Researcher: A tryptophan sits among the hydrophobic side chains of this site on the YqcC-like domain-containing protein, our target for a 77-residue minibinder.

The target sequence is: MDARFPAIAEQLLLIERELRTQGWWDEKSPSAEALSSVEPFSVDTLDFHQWLQWIFLVRMKQILEQDLPLPNASGILEMAEMVYADRPLESLGLRNALKKFDQLIVDAR

The starting binder is: GESEAERRRRELYEELFKNIYIIRLMALVGELDEESVRRYLADYPEVRERMLEIYERFELTQEAIEEVLELAEEAVQ

In silico complex, binder last:
Amino acid sequence: MDARFPAIAEQLLLIERELRTQGWWDEKSPSAEALSSVEPFSVDTLDFHQWLQWIFLVRMKQILEQDLPLPNASGILEMAEMVYADRPLESLGLRNALKKFDQLIVDAR
Amino acid sequence: GESEAERRRRELYEELFKNIYIIRLMALVGELDEESVRRYLADYPEVRERMLEIYERFELTQEAIEEVLELAEEAVQ
């Protein structure tokens, strides 16, 4: 098990909490067609917060549960900064958790 | 302030870097494929070829991505 898994799990929980707090959490799953794209910003499929909820969090939880290798790089904060440029206060908690997630991925310990 | 030429250059810069970040997100969740790299970087062949090389060698490290970003800055000059 990668030594970073507990810290990453904590950030995934904080990411979910921030999505829920801001009302960026769907109670009903997107269609199978929307989910099959996995592209983060398709106008025909998923918004960024839906991609976080249904693709990113699902995949990262799978990695932790199945003891799979972590990715070698992450720049998810930069995308969040572009998406939420006009909502700095609302997205602050989410962006902080994404920043810590990125740092944990880049940290080779 | 901003001239029309400056606005167009800024828009190309923002689009290229957004596409690189999309590729990075697809790689993060294990869904990146060669076709996506070619599609998102179609208009920037030097950036595309470097990203494909990194992808094919499974070397999508932070350092390799920073090199791609430097190439992208040169490409939008």

Modeller: All structures and binding outcomes here are computed predictions, not measurements. The binder's first helix lies across the site, with its Leu25 and Val29 against that tryptophan, target Trp51.

Researcher: Does Phe17Arg favour or disfavour binding?

Modeller: It is predicted to favour binding. On the first helix, phenylalanine has no steady partner, whereas arginine reaches target Met82, perhaps using its long aliphatic stem. Elsewhere, binder Phe58 gains a backbone hydrogen bond to target Asn72, and binder Gln62 leaves target Val106. This variant becomes the incumbent, the design on which swaps are made.

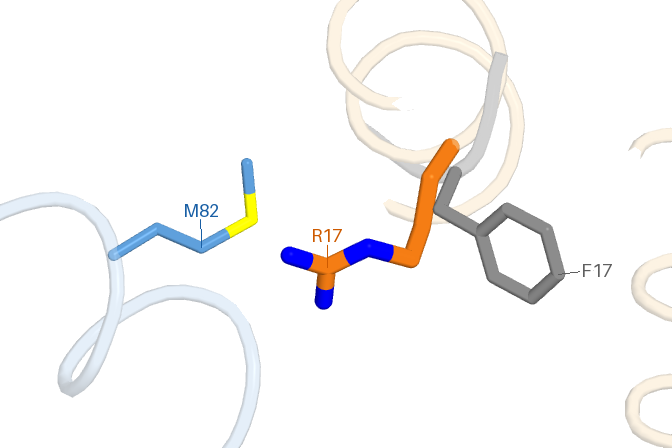
Phe17Arg beside target Met82, with the old side chain gray, the new one orange and target residues blue. Each close-up shows one of several predicted models, with close polar atoms joined by dashes; only those that persist from model to model count as bonds in the text.

Researcher: Would Tyr40Arg strengthen the binder's grip?

Modeller: No, predicted binding stays roughly where it was. Both side chains rest against target Glu39 from the second helix. Arginine adds a hydrogen bond to the backbone of target Val38, but binder Leu28 loses target Phe101, which may offset it. Tyr40 stays.

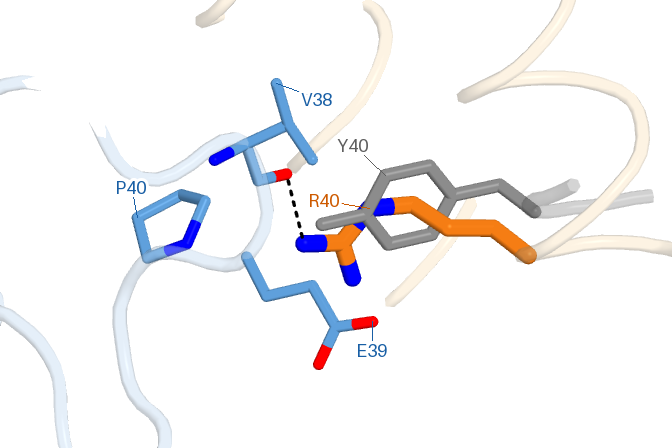
Tyr40Arg with target Val38, Glu39 and Pro40.

Researcher: How should Glu31Asn rank against the incumbent?

Modeller: Level with it in the predictions. This loop glutamate only grazes target Ile55, and asparagine finds no lasting contact, so there seems little to lose. The swap is not kept.

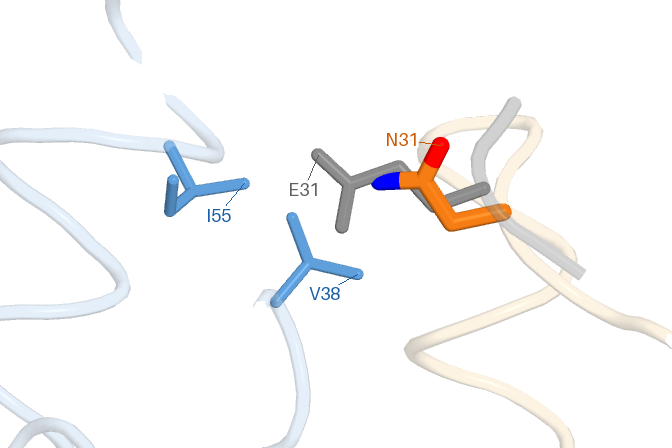
Glu31Asn with target Val38 and Ile55.

Researcher: Should the Arg39Trp variant bind worse?

Modeller: No, it is expected to bind about the same. On the second helix, arginine brushes target Val38 and Glu39, while tryptophan settles against Val38. Binder Arg24 also gains a salt bridge to target Glu78, but binder Phe58 loses its hydrogen bond. The incumbent stands.

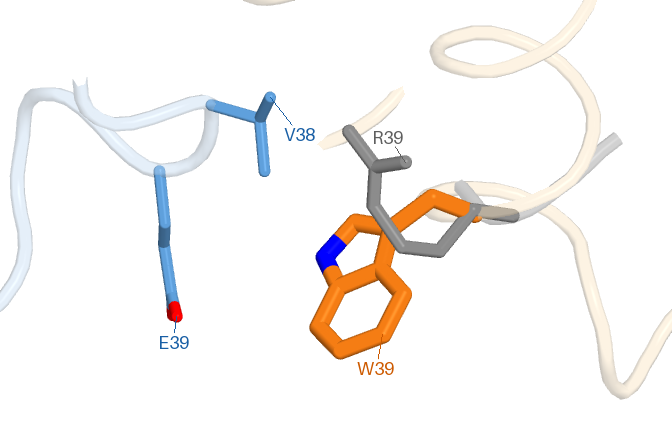
Arg39Trp with target Val38 and Glu39.

Researcher: Is the interaction likely to be reinforced by Arg24Met?

Modeller: No, it is predicted to be severely undermined. Arg24, on the first helix, lies against target Gly75; with methionine, the binder cannot be placed reliably. Methionine is long but uncharged, suggesting that arginine's charged tip matters near target Glu78. Arg24 stays.

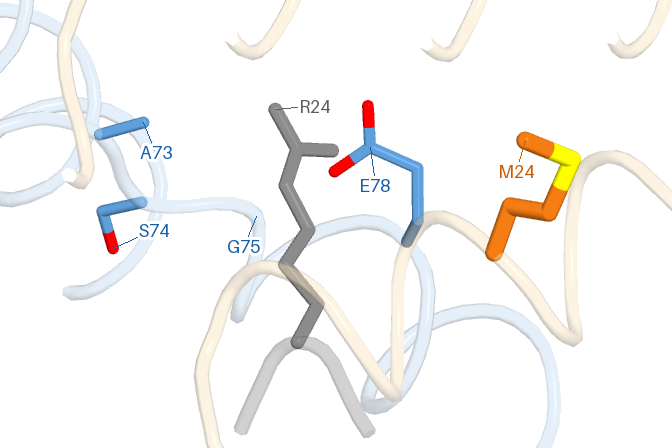
Arg24Met laid onto the incumbent's pose, with target Ala73, Ser74, Gly75 and Glu78.

Researcher: Does Leu60Trp weaken or strengthen the association?

Modeller: Neither, as modelled. The loop leucine skims target Ala73, and the much larger tryptophan still only skims Asn72 and Ala73. The extra bulk apparently finds nothing to fill, and it is not carried forward.

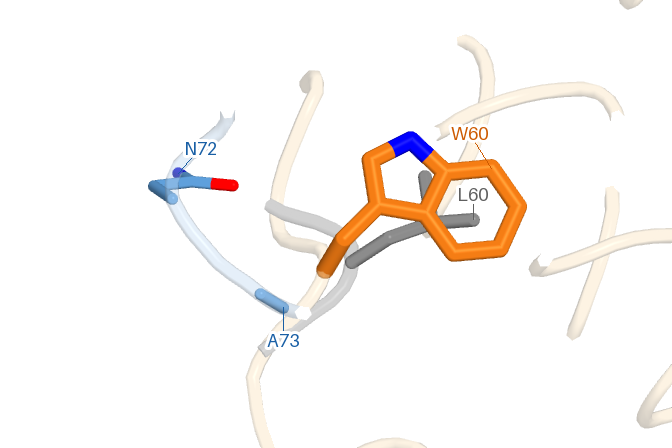
Leu60Trp with target Asn72 and Ala73.

Researcher: Is Tyr21Arg favourable or unfavourable for binding?

Modeller: Unfavourable, by prediction. This first-helix tyrosine covers target Glu78 and Met82; arginine keeps Glu78 but trades Met82 for Met79. A positive charge beside glutamate sounds attractive, yet the aromatic ring probably suits this methionine-rich surface better. Tyr21 remains.

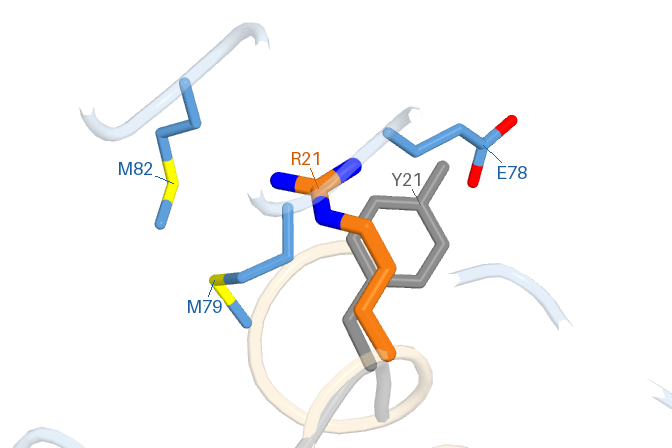
Tyr21Arg with target Glu78, Met79 and Met82.

Researcher: Would Arg24Ala tighten the grip?

Modeller: No, the computed grip is far weaker, and the swap is dropped. No dependable bound arrangement emerges. Alanine suits helices, so the likelier problem is losing the reach and charge of the arginine beside target Gly75.

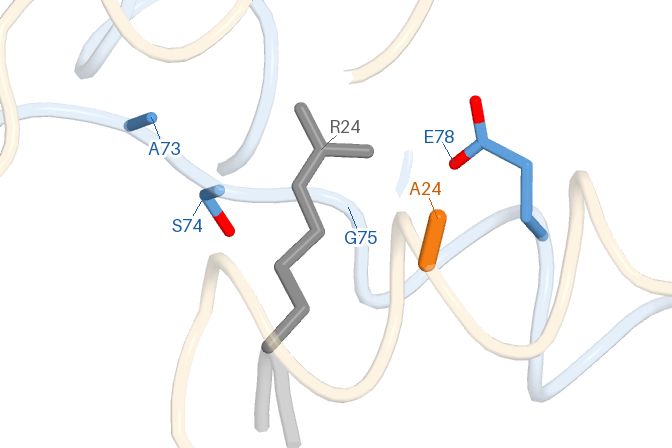
Arg24Ala overlaid on the incumbent's pose, with target Ala73, Ser74, Gly75 and Glu78.

Researcher: Where does Lys18Phe rank against the incumbent?

Modeller: Level in predicted binding. From the first helix, lysine touches target Met82, and phenylalanine adds target Phe41 and Met79. The contacts don't explain why this wider hydrophobic coverage brings no benefit. Lys18 is retained.

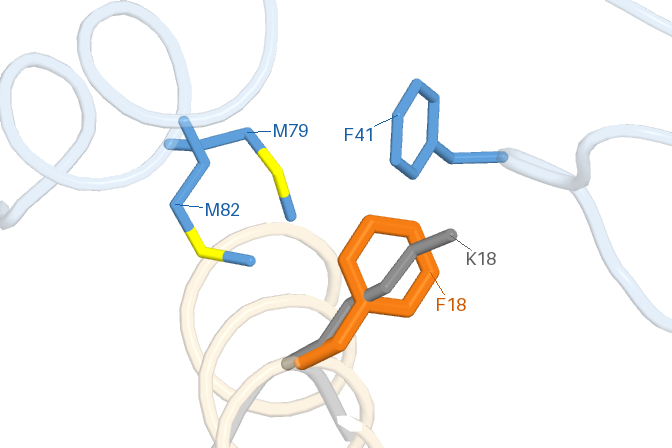
Lys18Phe with target Phe41, Met79 and Met82.

Researcher: Should we expect Leu25Pro to bind worse?

Modeller: Yes, it is predicted to be far worse. Leucine nestles among target Phe41, Trp51, Ile76 and Met79, while the proline variant has no convincing placement. Proline lacks the backbone hydrogen-bond donor a helix needs, so it probably distorts the first helix as well as shrinking a hydrophobic anchor. Leu25 stays.

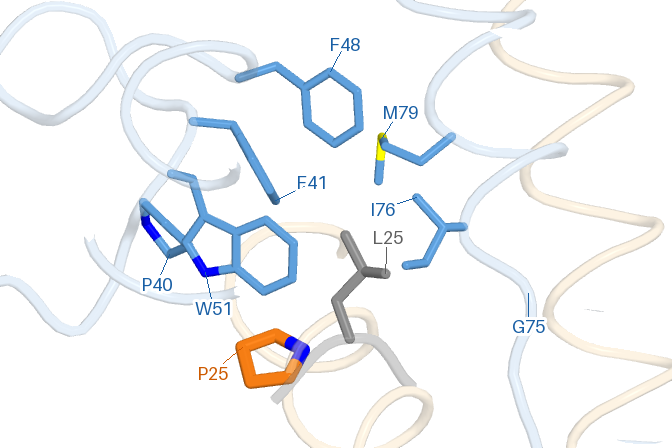
Leu25Pro laid onto the incumbent's pose, with target residues including Phe41, Trp51, Ile76 and Met79.

Researcher: Is Arg24Thr likely to reinforce the interaction?

Modeller: No, the modelled interaction is badly undermined, so the incumbent holds. Arginine's contact with target Gly75 gives way to an uncertain complex. Threonine can form hydrogen bonds, but it is short, neutral and less comfortable in helices, any of which could contribute.

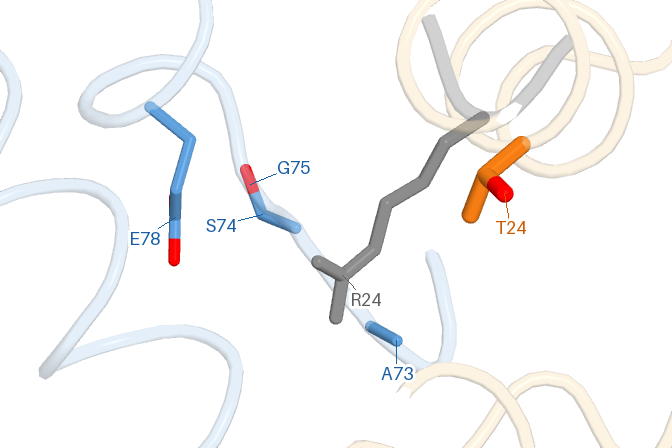
Arg24Thr superimposed on the incumbent's pose, with target Ala73, Ser74, Gly75 and Glu78.

Researcher: Does Arg24Leu weaken or strengthen the association?

Modeller: It greatly weakens the predicted association, again leaving no trustworthy placement. Leucine favours helices, so, as with methionine, hydrophobic bulk seems no substitute for arginine beside target Gly75. The swap is discarded.

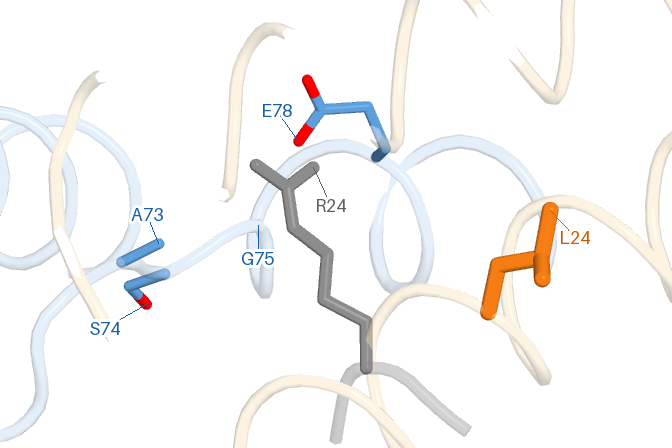
Arg24Leu laid onto the incumbent's pose, with target Ala73, Ser74, Gly75 and Glu78.

Researcher: Does Tyr40Phe favour or disfavour binding?

Modeller: It strongly disfavours predicted binding and is not kept. Tyrosine leans on target Glu39, and without its hydroxyl the binder's position becomes uncertain. A polar group may matter beside this target loop, though that contact alone doesn't explain so large a drop.

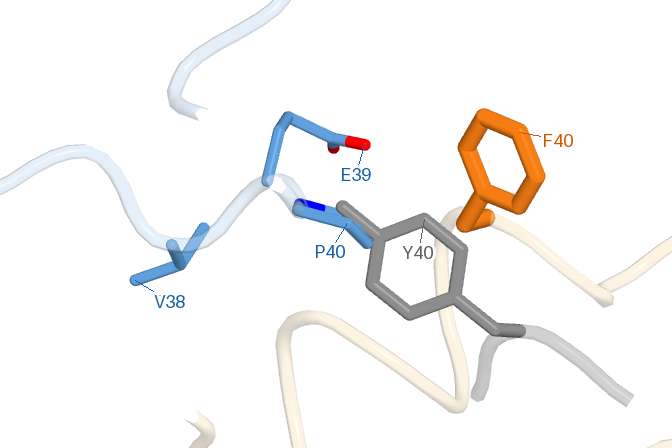
Tyr40Phe with target Val38, Glu39 and Pro40.

Researcher: Would Tyr40Trp strengthen the grip?

Modeller: No, computed binding is about unchanged. Contact shifts from target Glu39 to Pro40, and binder Ile22 picks up target Met79. Tyrosine, arginine and tryptophan side chains can all donate hydrogen bonds, unlike phenylalanine. That could explain the pattern, although no such bond appears for tryptophan. Tyr40 remains.

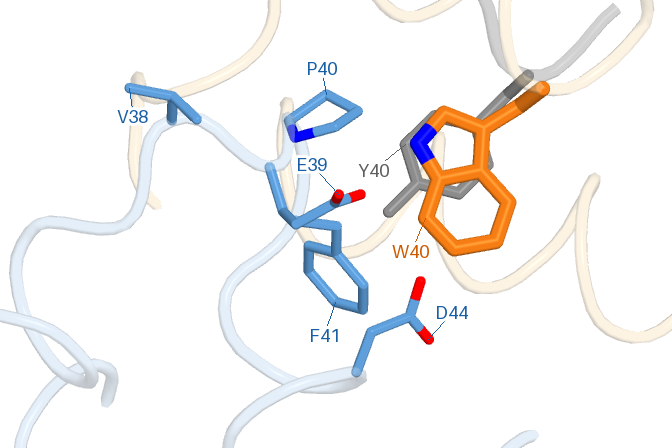
Tyr40Trp with target residues including Val38, Glu39 and Pro40.

Researcher: How should Ile65Phe rank against the incumbent?

Modeller: Far above it in predicted binding. On the fourth helix, isoleucine makes no steady contact, whereas phenylalanine reaches target Ala73. Binder Arg24 now meets target Ala73 and Ser74 and forms a salt bridge with Glu78, while binder Phe58 loses its hydrogen bond. That bridge also appears in variants that bring no gain, so the benefit more plausibly comes from a closer fit around the target's Ala73 loop. This variant becomes the incumbent.

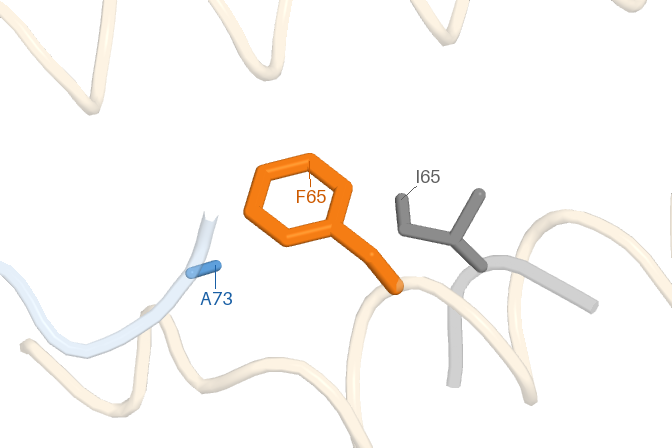
Ile65Phe with target Ala73.

Researcher: Should Leu60Met bind worse than this incumbent?

Modeller: Yes, it is predicted to bind worse. Both loop residues make only glancing contact with target Asn72 and Ala73, and binder Arg39 even gains a salt bridge to target Glu39. The contacts leave the decline unexplained. Leu60 stays.

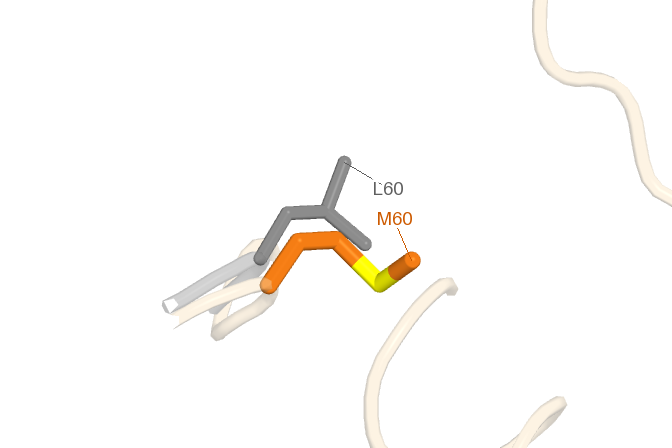
Leu60Met, with no target residue close enough to be drawn.

Researcher: With Phe65 present, is Arg24Ala likely to reinforce the interaction?

Modeller: No, it is expected to undermine it severely. Alanine removes the side chain that meets target Ala73 and Ser74 and pairs with Glu78, and no reliable complex results. Binder Phe65 apparently cannot compensate, so Arg24 is kept.

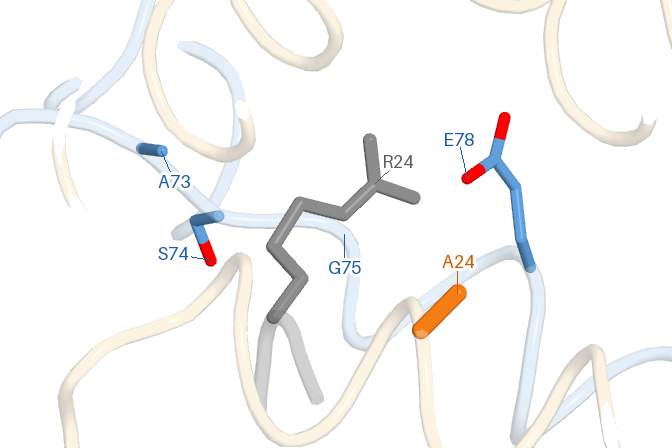
Arg24Ala laid onto the Phe65 incumbent's pose, with target Ala73, Ser74, Gly75 and Glu78.

Researcher: Which design ranks best overall?

Modeller: Phe17Arg+Ile65Phe, which has a confidently modelled interface and is predicted to bind far better than the start.

Its sequence is: GESEAERRRRELYEELRKNIYIIRLMALVGELDEESVRRYLADYPEVRERMLEIYERFELTQEAFEEVLELAEEAVQ

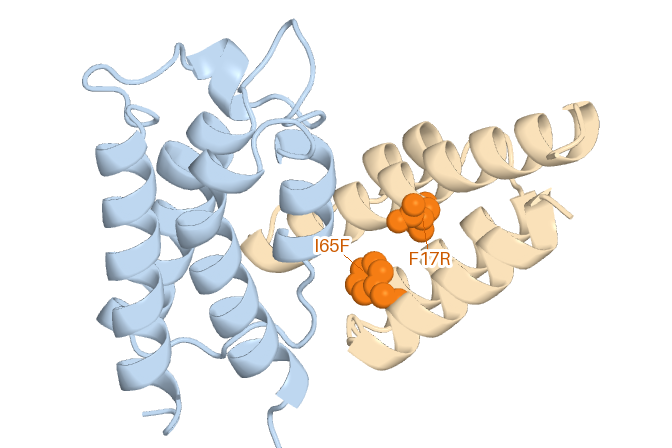
The whole final complex, target pale blue and binder pale orange, with the Phe17Arg+Ile65Phe side chains as orange spheres.

Researcher: What does this target want from a binder?

Modeller: The predictions favour a helix with a hydrophobic face. Binder Leu25 sits against target Trp51, Ile76 and Met79, while binder Leu28 and Val29, neither varied here, cover the patch around target Phe56. Alongside, they favour arginine at binder position 24, pairing with target Glu78, and tyrosine at 21 and arginine at 17, near target Met82. The fourth helix holds the target's Asn72 to Ser74 loop through the ring of binder Phe65 and hydrogen bonds from binder Gln62. Binder position 40 seems to need a side chain able to donate a hydrogen bond.

Larger aromatics at binder positions 18, 39 and 60 bring no predicted gain. The swaps to avoid, on these predictions, are neutral replacements for Arg24, proline at 25, arginine at 21, phenylalanine at 40 and methionine at 60.